A tryptophan on a helix of RNA polymerase subunit sigma-70 offers a binder both a broad ring to lean on and a hydrogen bond donor. Here it is part of the site for a 67-residue minibinder. All structures are computed, so every effect on binding is a prediction and not a measurement.

Target sequence: MDIAEYKKTIVALRPTLIAVANRITRNSEDAEDVVQDVCLKIWHRRDEVVRYENVEAYCVTMTKNLSIDKLRTRRPVSDEDGLVGKTDNERLPDELLEEEDSNEAIRRIIASLPPLQQRIFQLKDLEGYETEEIVEITGIAAEAVRNNLSRARKRLRELYLAYHHIKEKKA

Starting binder: NKAREEYALLKIELRILFEGLVERYRAKIRRAKSPEERKEILKELLGKKKDYRKFIKSLKEEYERSQ

A model of the two together, with the target as the first chain:
């Protein structure tokens, strides 16, 4: 499984895996944590995963097992967390958007950032430079680099969630 | 180059999802009822950040190998 196939697989399955994890953990925060762990494990097993006839069933089984493990290590959850998780998290934002629509949304979201935030995000999160290196490259003080990076990451997430929420309502 | 673009778009999406995890842990810290609980949640968050960095490094190594 190459990077493009991995990306497509994770995008297609994430809503299903979240729903499965929510039903077992009864806690939306735990469900997100479980699905994040599943995504990491799918990457590590990517050559095995491509050989299964039903990749979805494999990922669902892994999600169930990790959700059960989460319950065994967790102290008794409050009834409020369980109720909220069950009620609010049975339907996640539709992340089953077509790959081209999602790619276009991400490109537009990046392009909408203030130029300095966009450049600092690119240097740090896409090209992997450390803050000290970004200071040397840009001449921008380390505190300003960190602040612009924090703003960029927060804004990207806000726009990403808004885009998927709007697409969900139009369906 | 299409492979380079797919790799960049994946990293952006993974970063966005990881920011959700960070916000979830920050909310847990705000709800913590003792300094000891707060320290445990922070330690857990730092472990998640380390796991994310290792994952991104592994992804980079695979991309470079495929070029």
């Amino acid at each position: 499984m190459d990077i493009a196939e991995y990306k497509k697989t994770i995008v297609a399955l994430r809503p299903t895996l979240i729903a499965v994890a929510n039903r077992i953990t009864r806690n939306s925060e735990d469900a997100e944590d479980v699905v994040q762990d599943v995504c990491l494990k799918i990457w590590h097993r990517r050559d095995e995963v491509v050989r299964y006839e039903n990749v979805e069933a494999y990922c669902v089984t892994m999600t169930k097992n990790l959700s059960i493990d989460k319950l065994r290590t967790r102290r008794p959850v409050s009834d409020e967390d369980g109720l909220v998780g069950k009620t609010d998290n049975e339907r996640l934002p539709d992340e089953l958007l077509e790959e081209e629509d999602s790619n276009e949304a991400i490109r537009r979201i990046i392009a909408s950032l203030p130029p300095l935030q966009q450049r600092i995000f690119q240097l740090k999160d896409l090209e992997g430079y450390e803050t000290e290196e970004i200071v040397e490259i840009t001449g921008i003080a380390a505190e300003a680099v960190r602040n612009n990076l924090s703003r960029a990451r927060k804004r990207l997430r806000e726009l990403y969630l808004a885009y998927h929420h709007i697409k969900e309502k139009k369906a | 180059n299409k492979a380079r673009e797919e790799y960049a778009l994946l990293k952006i999406e993974l970063r966005i999802l990881f920011e959700g995890l960070v916000e979830r842990y920050r909310a847990k810290i705000r709800r913590a009822k003792s300094p000891e609980e707060r320290k445990e949640i922070l330690k857990e968050l730092l472990g998640k950040k380390k796991d994310y960095r290792k994952f991104i490094k592994s992804l980079k190594e695979e991309y470079e190998r495929s070029q």

The binder's second helix surrounds that tryptophan, target W43, with F55, S58, L59 and E62. On its first helix, L9 and I12 lie against target I106, while E13 and I16 meet target Y160. All mutations below are in the binder.

## Mutant 1: E13V/F55Y

With E13V/F55Y, predicted affinity falls sharply from the starting design. Binder E13 normally hydrogen bonds to target Y160, and F55 rests against target Y6, L40 and W43. Valine cannot make that bond, and tyrosine brings a hydroxyl into a largely nonpolar patch. Either could be costly, but the mutant cannot be placed reliably on the target.

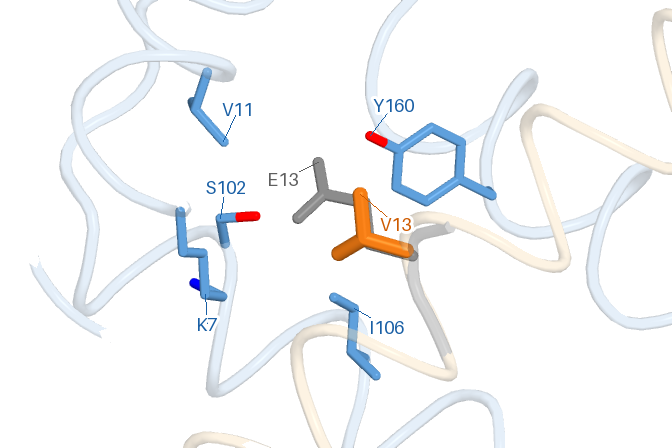
E13V laid onto the earlier pose, with the old side chain gray, the new one orange, and target residues including K7, I106 and Y160 blue. Throughout, dashed lines are the polar contacts of just the one model drawn; the discussion ignores those that don't recur across predictions.

## Mutant 2: E13Y/L59Y

Predicted affinity also falls steeply for E13Y/L59Y. Binder L59 sits between target I3 and W43, and E13 lies against target I106 and Y160. A bulky ring might crowd either spot, though the new contacts are too uncertain to tell.

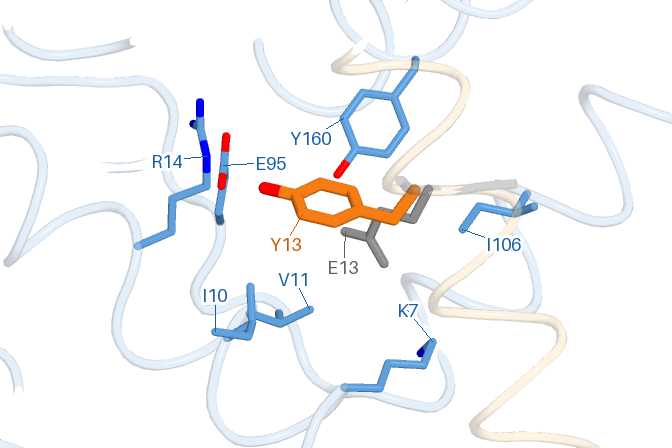
E13Y overlaid on the earlier pose, near target K7, R14, I106 and Y160.

## Mutant 3: F55I

F55I alone makes predicted affinity fall, and leaves the binding mode uncertain. Isoleucine is still hydrophobic, but it is smaller and branches near the backbone. The patch formed by target Y6, L40 and W43 therefore seems to need the reach or flat face of phenylalanine as well as its oily character.

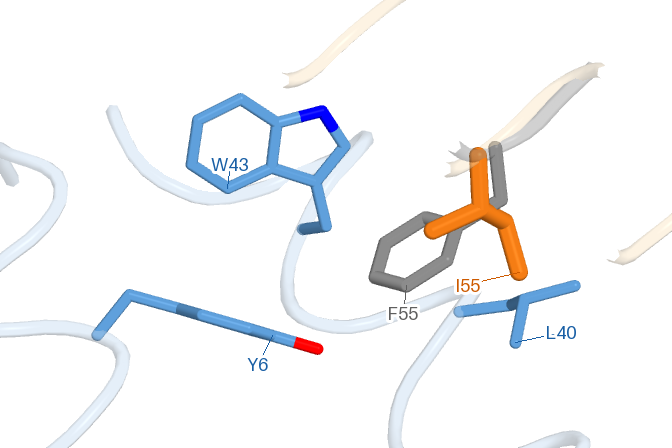
F55I set on the earlier pose beside target Y6, L40 and W43.

## Mutant 4: I16E/R24L

I16E/R24L brings a large fall in predicted affinity. Binder I16 nestles against target L156, R157 and Y160, where a carboxylate may be costly to bury. Binder R24 lies along target E29 and E32, an acidic surface that should suit arginine better than leucine. No dependable structure emerges to separate these explanations.

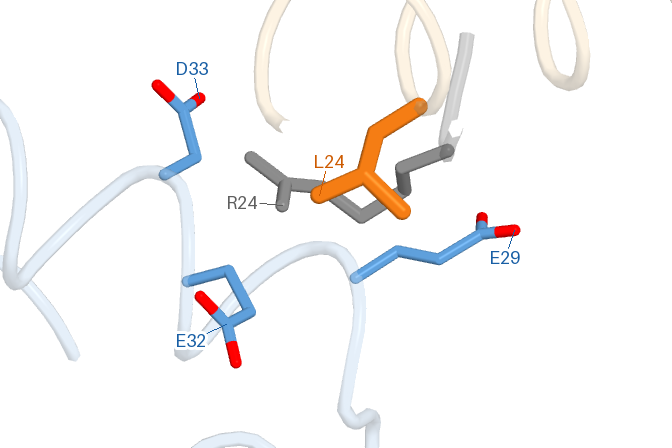
R24L with target E29, E32 and D33.

## Mutant 5: Y7T/L9F

For Y7T/L9F, predicted affinity falls far below the running best. In the starting design, binder Y7 touches target I3, and L9 fits against target N103, I106 and R107. Threonine may be too short for the first contact, or phenylalanine too large for the second; where the mutant sits is unresolved.

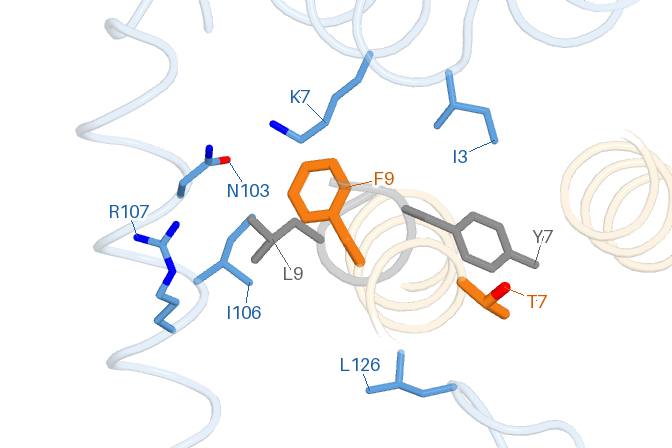
Y7T and L9F on the earlier pose, with target I3, N103, I106 and R107.

## Mutant 6: G20E/F55W

Combining G20E and F55W makes predicted affinity fall heavily. Binder G20 only grazes target R157, whereas F55 is well seated against target Y6, L40 and W43. Tryptophan could overfill that space, but without a trustworthy pose the added glutamate remains a suspect too.

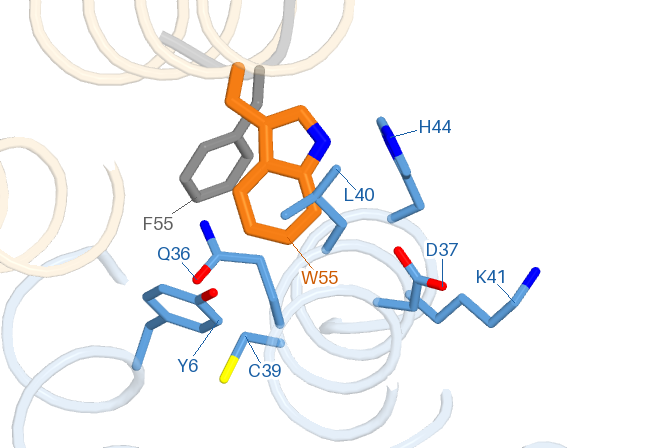
F55W superimposed on the earlier pose, among target Y6, Q36, L40 and H44.

## Mutant 7: L9H/G20S

L9H/G20S leaves predicted affinity about level, so the starting design remains the running best. Binder H9 keeps leucine's contacts with target N103 and R107 but loses I106, while S20 settles against target R157. Elsewhere, binder E44 gains a salt bridge to target K70, and L17 leaves target R14. The gains and losses plausibly cancel.

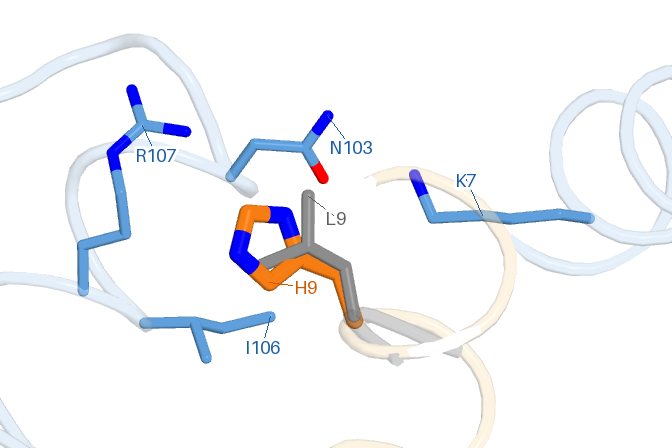
L9H with target K7, N103, I106 and R107.

## Mutant 8: L17F/K48I

Predicted affinity falls with L17F/K48I. Isoleucine cannot replace the salt bridge from binder K48 to target D37, and phenylalanine needs more room than L17 takes beside target R14. The lost charge pair is a reasonable explanation, although the mutant's own contacts cannot be established.

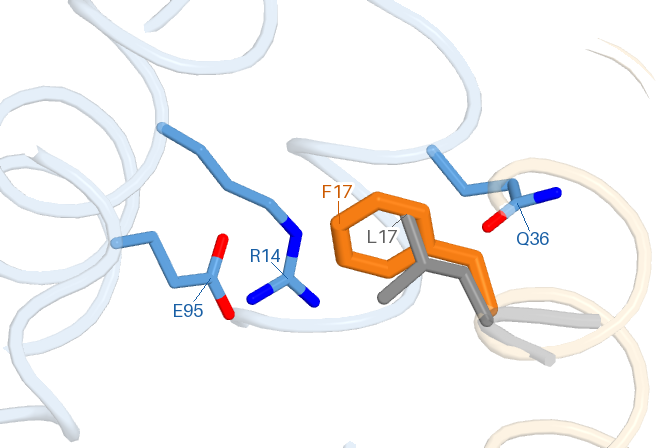
L17F placed on the earlier pose, near target R14, Q36 and E95.

## Mutant 9: S66E

With S66E, predicted affinity rises sharply, and this mutant becomes the running best. Binder S66, near the end of the second helix, has no lasting contact with the target. The longer glutamate reaches target D2 and I3 and hydrogen bonds to the I3 backbone.

Backbone NH groups at the start of a helix often lack partners and welcome a carboxylate, which may outweigh repulsion from target D2. Farther away, binder E13 gains a salt bridge to target K7, so the benefit need not be entirely local.

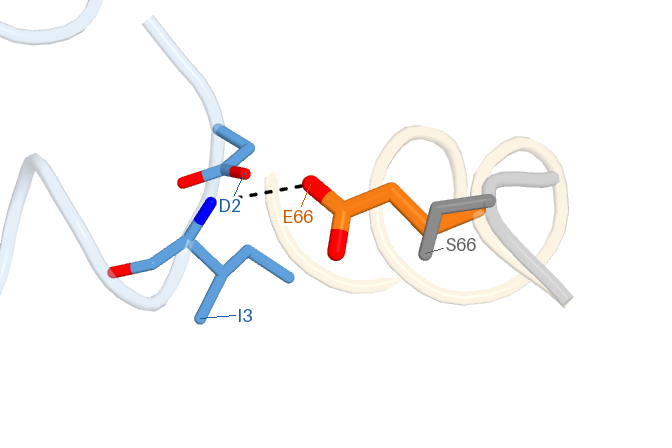
S66E beside target D2 and I3.

## Mutant 10: E13K/K48L

Adding E13K/K48L to the S66E design makes predicted affinity fall. The binder adopts a different pose, in which K13 hydrogen bonds to target S102 and N103 but lacks glutamate's salt bridge to target K7 and hydrogen bond to Y160. Binder L48 gives up the bridge to target D37 and finds no stable replacement. Either loss could contribute.

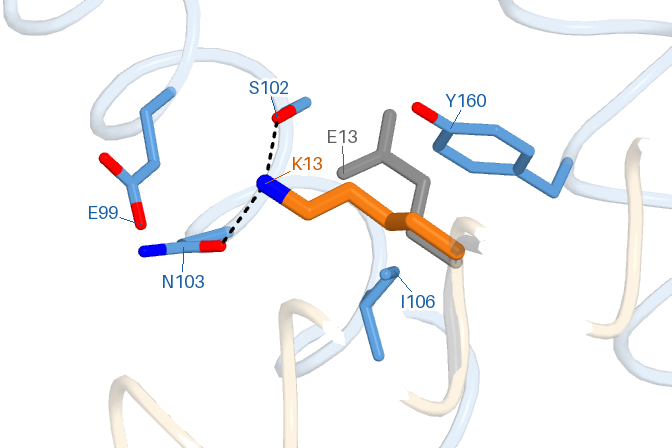
E13K with the old binder laid onto the new pose, near target S102, N103, I106 and Y160.

## Mutant 11: L14M/L17H

Predicted affinity rises for L14M/L17H, and both mutations are carried forward. Where binder L14 has no consistent partner, the flexible methionine brushes target Y6, R14, Q36, C39 and L40. Binder H17 stays against target R14, as leucine does, while offering a more polar surface.

The pose also shifts, adding salt bridges from binder E6 to target K7 and from binder K28 to target D30, though some other contacts lapse. The gain may reflect this resettling as much as either side chain.

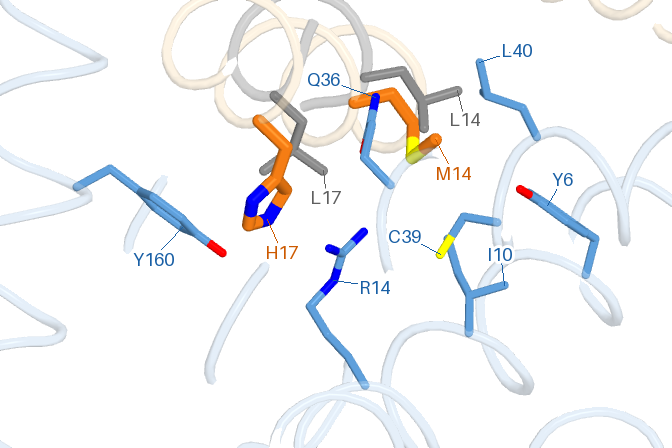
L14M and L17H with target Y6, R14, Q36, L40 and Y160.

## Mutant 12: I16Q

I16Q leaves predicted affinity essentially unchanged and is not kept. Binder I16 lies against target L156, R157 and Y160, but in a shifted pose Q16 only skims target I110 and L126. The contacts do not explain why this costs so little. A neutral polar residue is evidently tolerated, so any harm from the earlier I16E may have come from its charge.

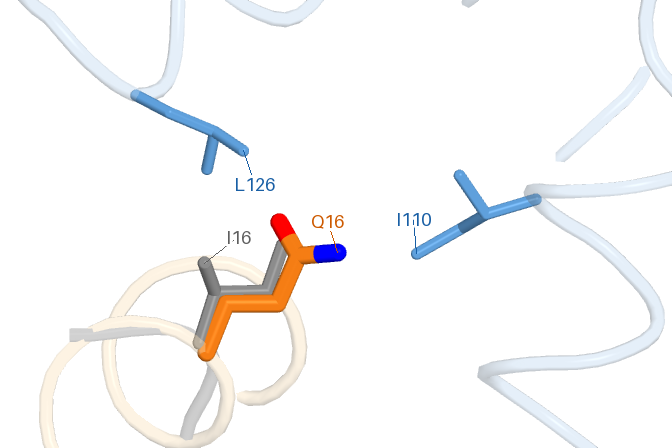
I16Q with the old binder overlaid on the new pose, beside target I110 and L126.

## Mutant 13: E44Q/F55L

A steep fall in predicted affinity follows E44Q/F55L. Binder position 44 holds no steady contact before or after. Binder L55 still meets target L40 and W43 but loses phenylalanine's contact with Y6. Given the result for F55I alone, removing the ring is the likelier cause, although this pair does not isolate it.

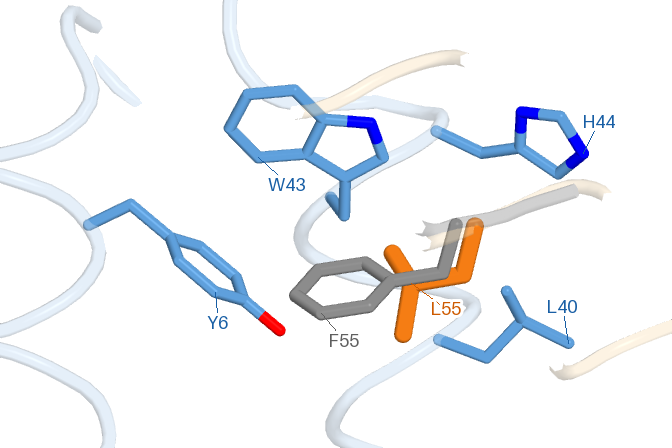
F55L with target Y6, L40, W43 and H44.

## Mutant 14: F18H/K54R

F18H/K54R makes predicted affinity rise and becomes the running best. Locally, little changes: binder H18 grazes target Q36 as F18 does, and R54 takes over lysine's place against target H44. Elsewhere, binder Y7 and L9 regain target I3 and R107 respectively, binder E6 trades target K7 for N103, and F55 loses target Y6. These mixed changes give no clear reason for the gain.

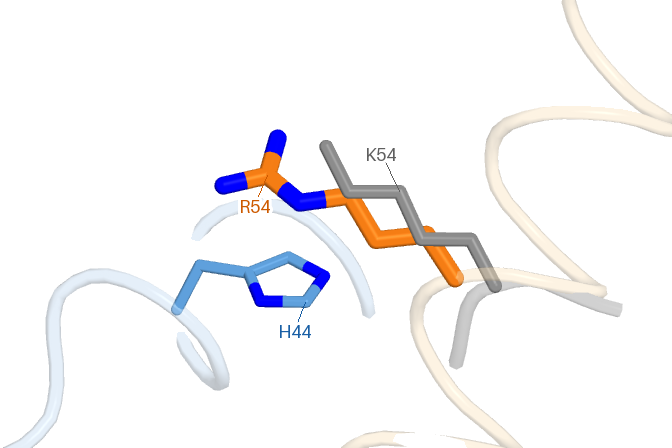
K54R next to target H44.

## Mutant 15: E13A

Predicted affinity falls when E13A is made on its own. Alanine loses the salt bridge to target K7 and the hydrogen bond to target Y160, retaining only a light touch on target I106 and Y160. This isolates what the earlier pairs could not: the glutamate matters, probably through those polar interactions.

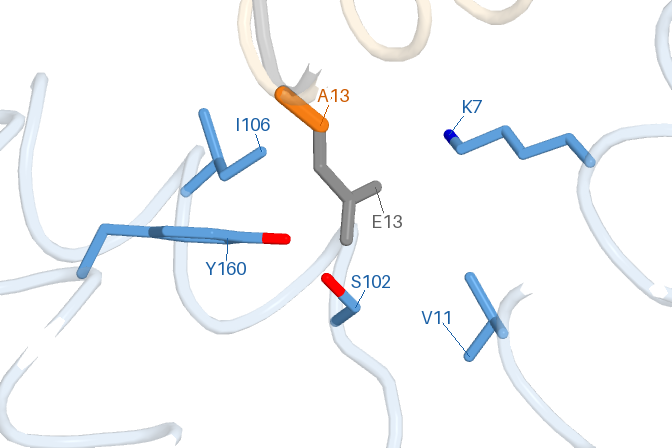
E13A with target K7, S102, I106 and Y160.

## Mutant 16: E44I

With E44I, predicted affinity holds roughly steady, and the running best stays as it is. Binder E44 makes only glancing contact with target T73, and isoleucine has no persistent partner. The position appears too peripheral for this swap to matter.

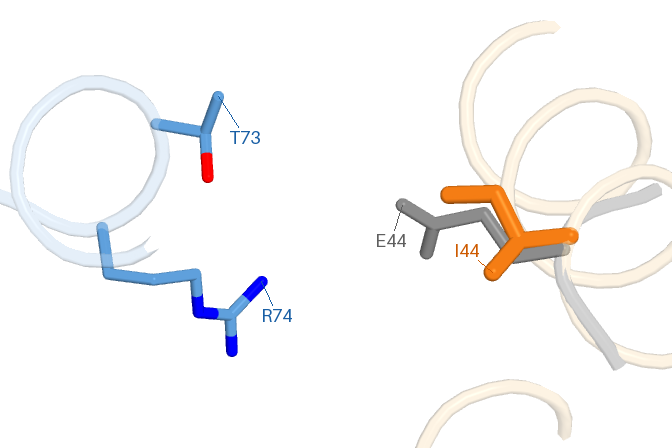
E44I near target T73 and R74.

## The resulting design

The best design overall is mutant 14, which carries L14M/L17H/F18H/K54R/S66E. Its predicted affinity is far above that of the start, and its interface is modelled with confidence.

Final binder: NKAREEYALLKIEMRIHHEGLVERYRAKIRRAKSPEERKEILKELLGKKKDYRRFIKSLKEEYEREQ

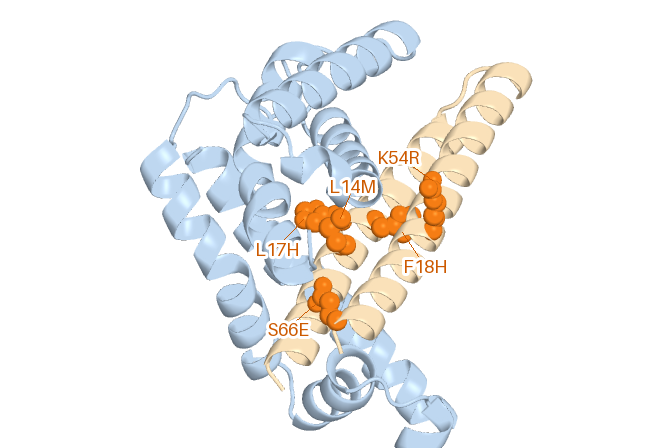
The whole final complex, with the target pale blue, the binder pale orange and side chains that differ from the start as orange spheres.

On the binder's second helix, the predictions favor phenylalanine at 55 against target L40 and W43, with S58, L59 and E62 completing the surround of the tryptophan. They also favor glutamate at 66, reaching the backbone of target I3, the only gain traced to a single mutation.

On the first helix, they favor glutamate at 13, linking target K7 and Y160. Binder H17 hydrogen bonds to target R14 and Y160 in the final model, though it, M14, H18 and R54 are supported only in pairs. Complementary charges line the rest of the modelled interface, with binder R15, R24, K28 and K48 facing target D125, D33, D30 and D37 respectively.

The predictions argue most clearly against replacing binder E13 or F55, since every mutant that does so loses ground, even with another hydrophobic residue at 55. Removing the positive charge at binder 24 or 48 also looks risky, on the weaker evidence of paired mutations. Glutamine at 16 and isoleucine at 44 are tolerated but offer no predicted gain.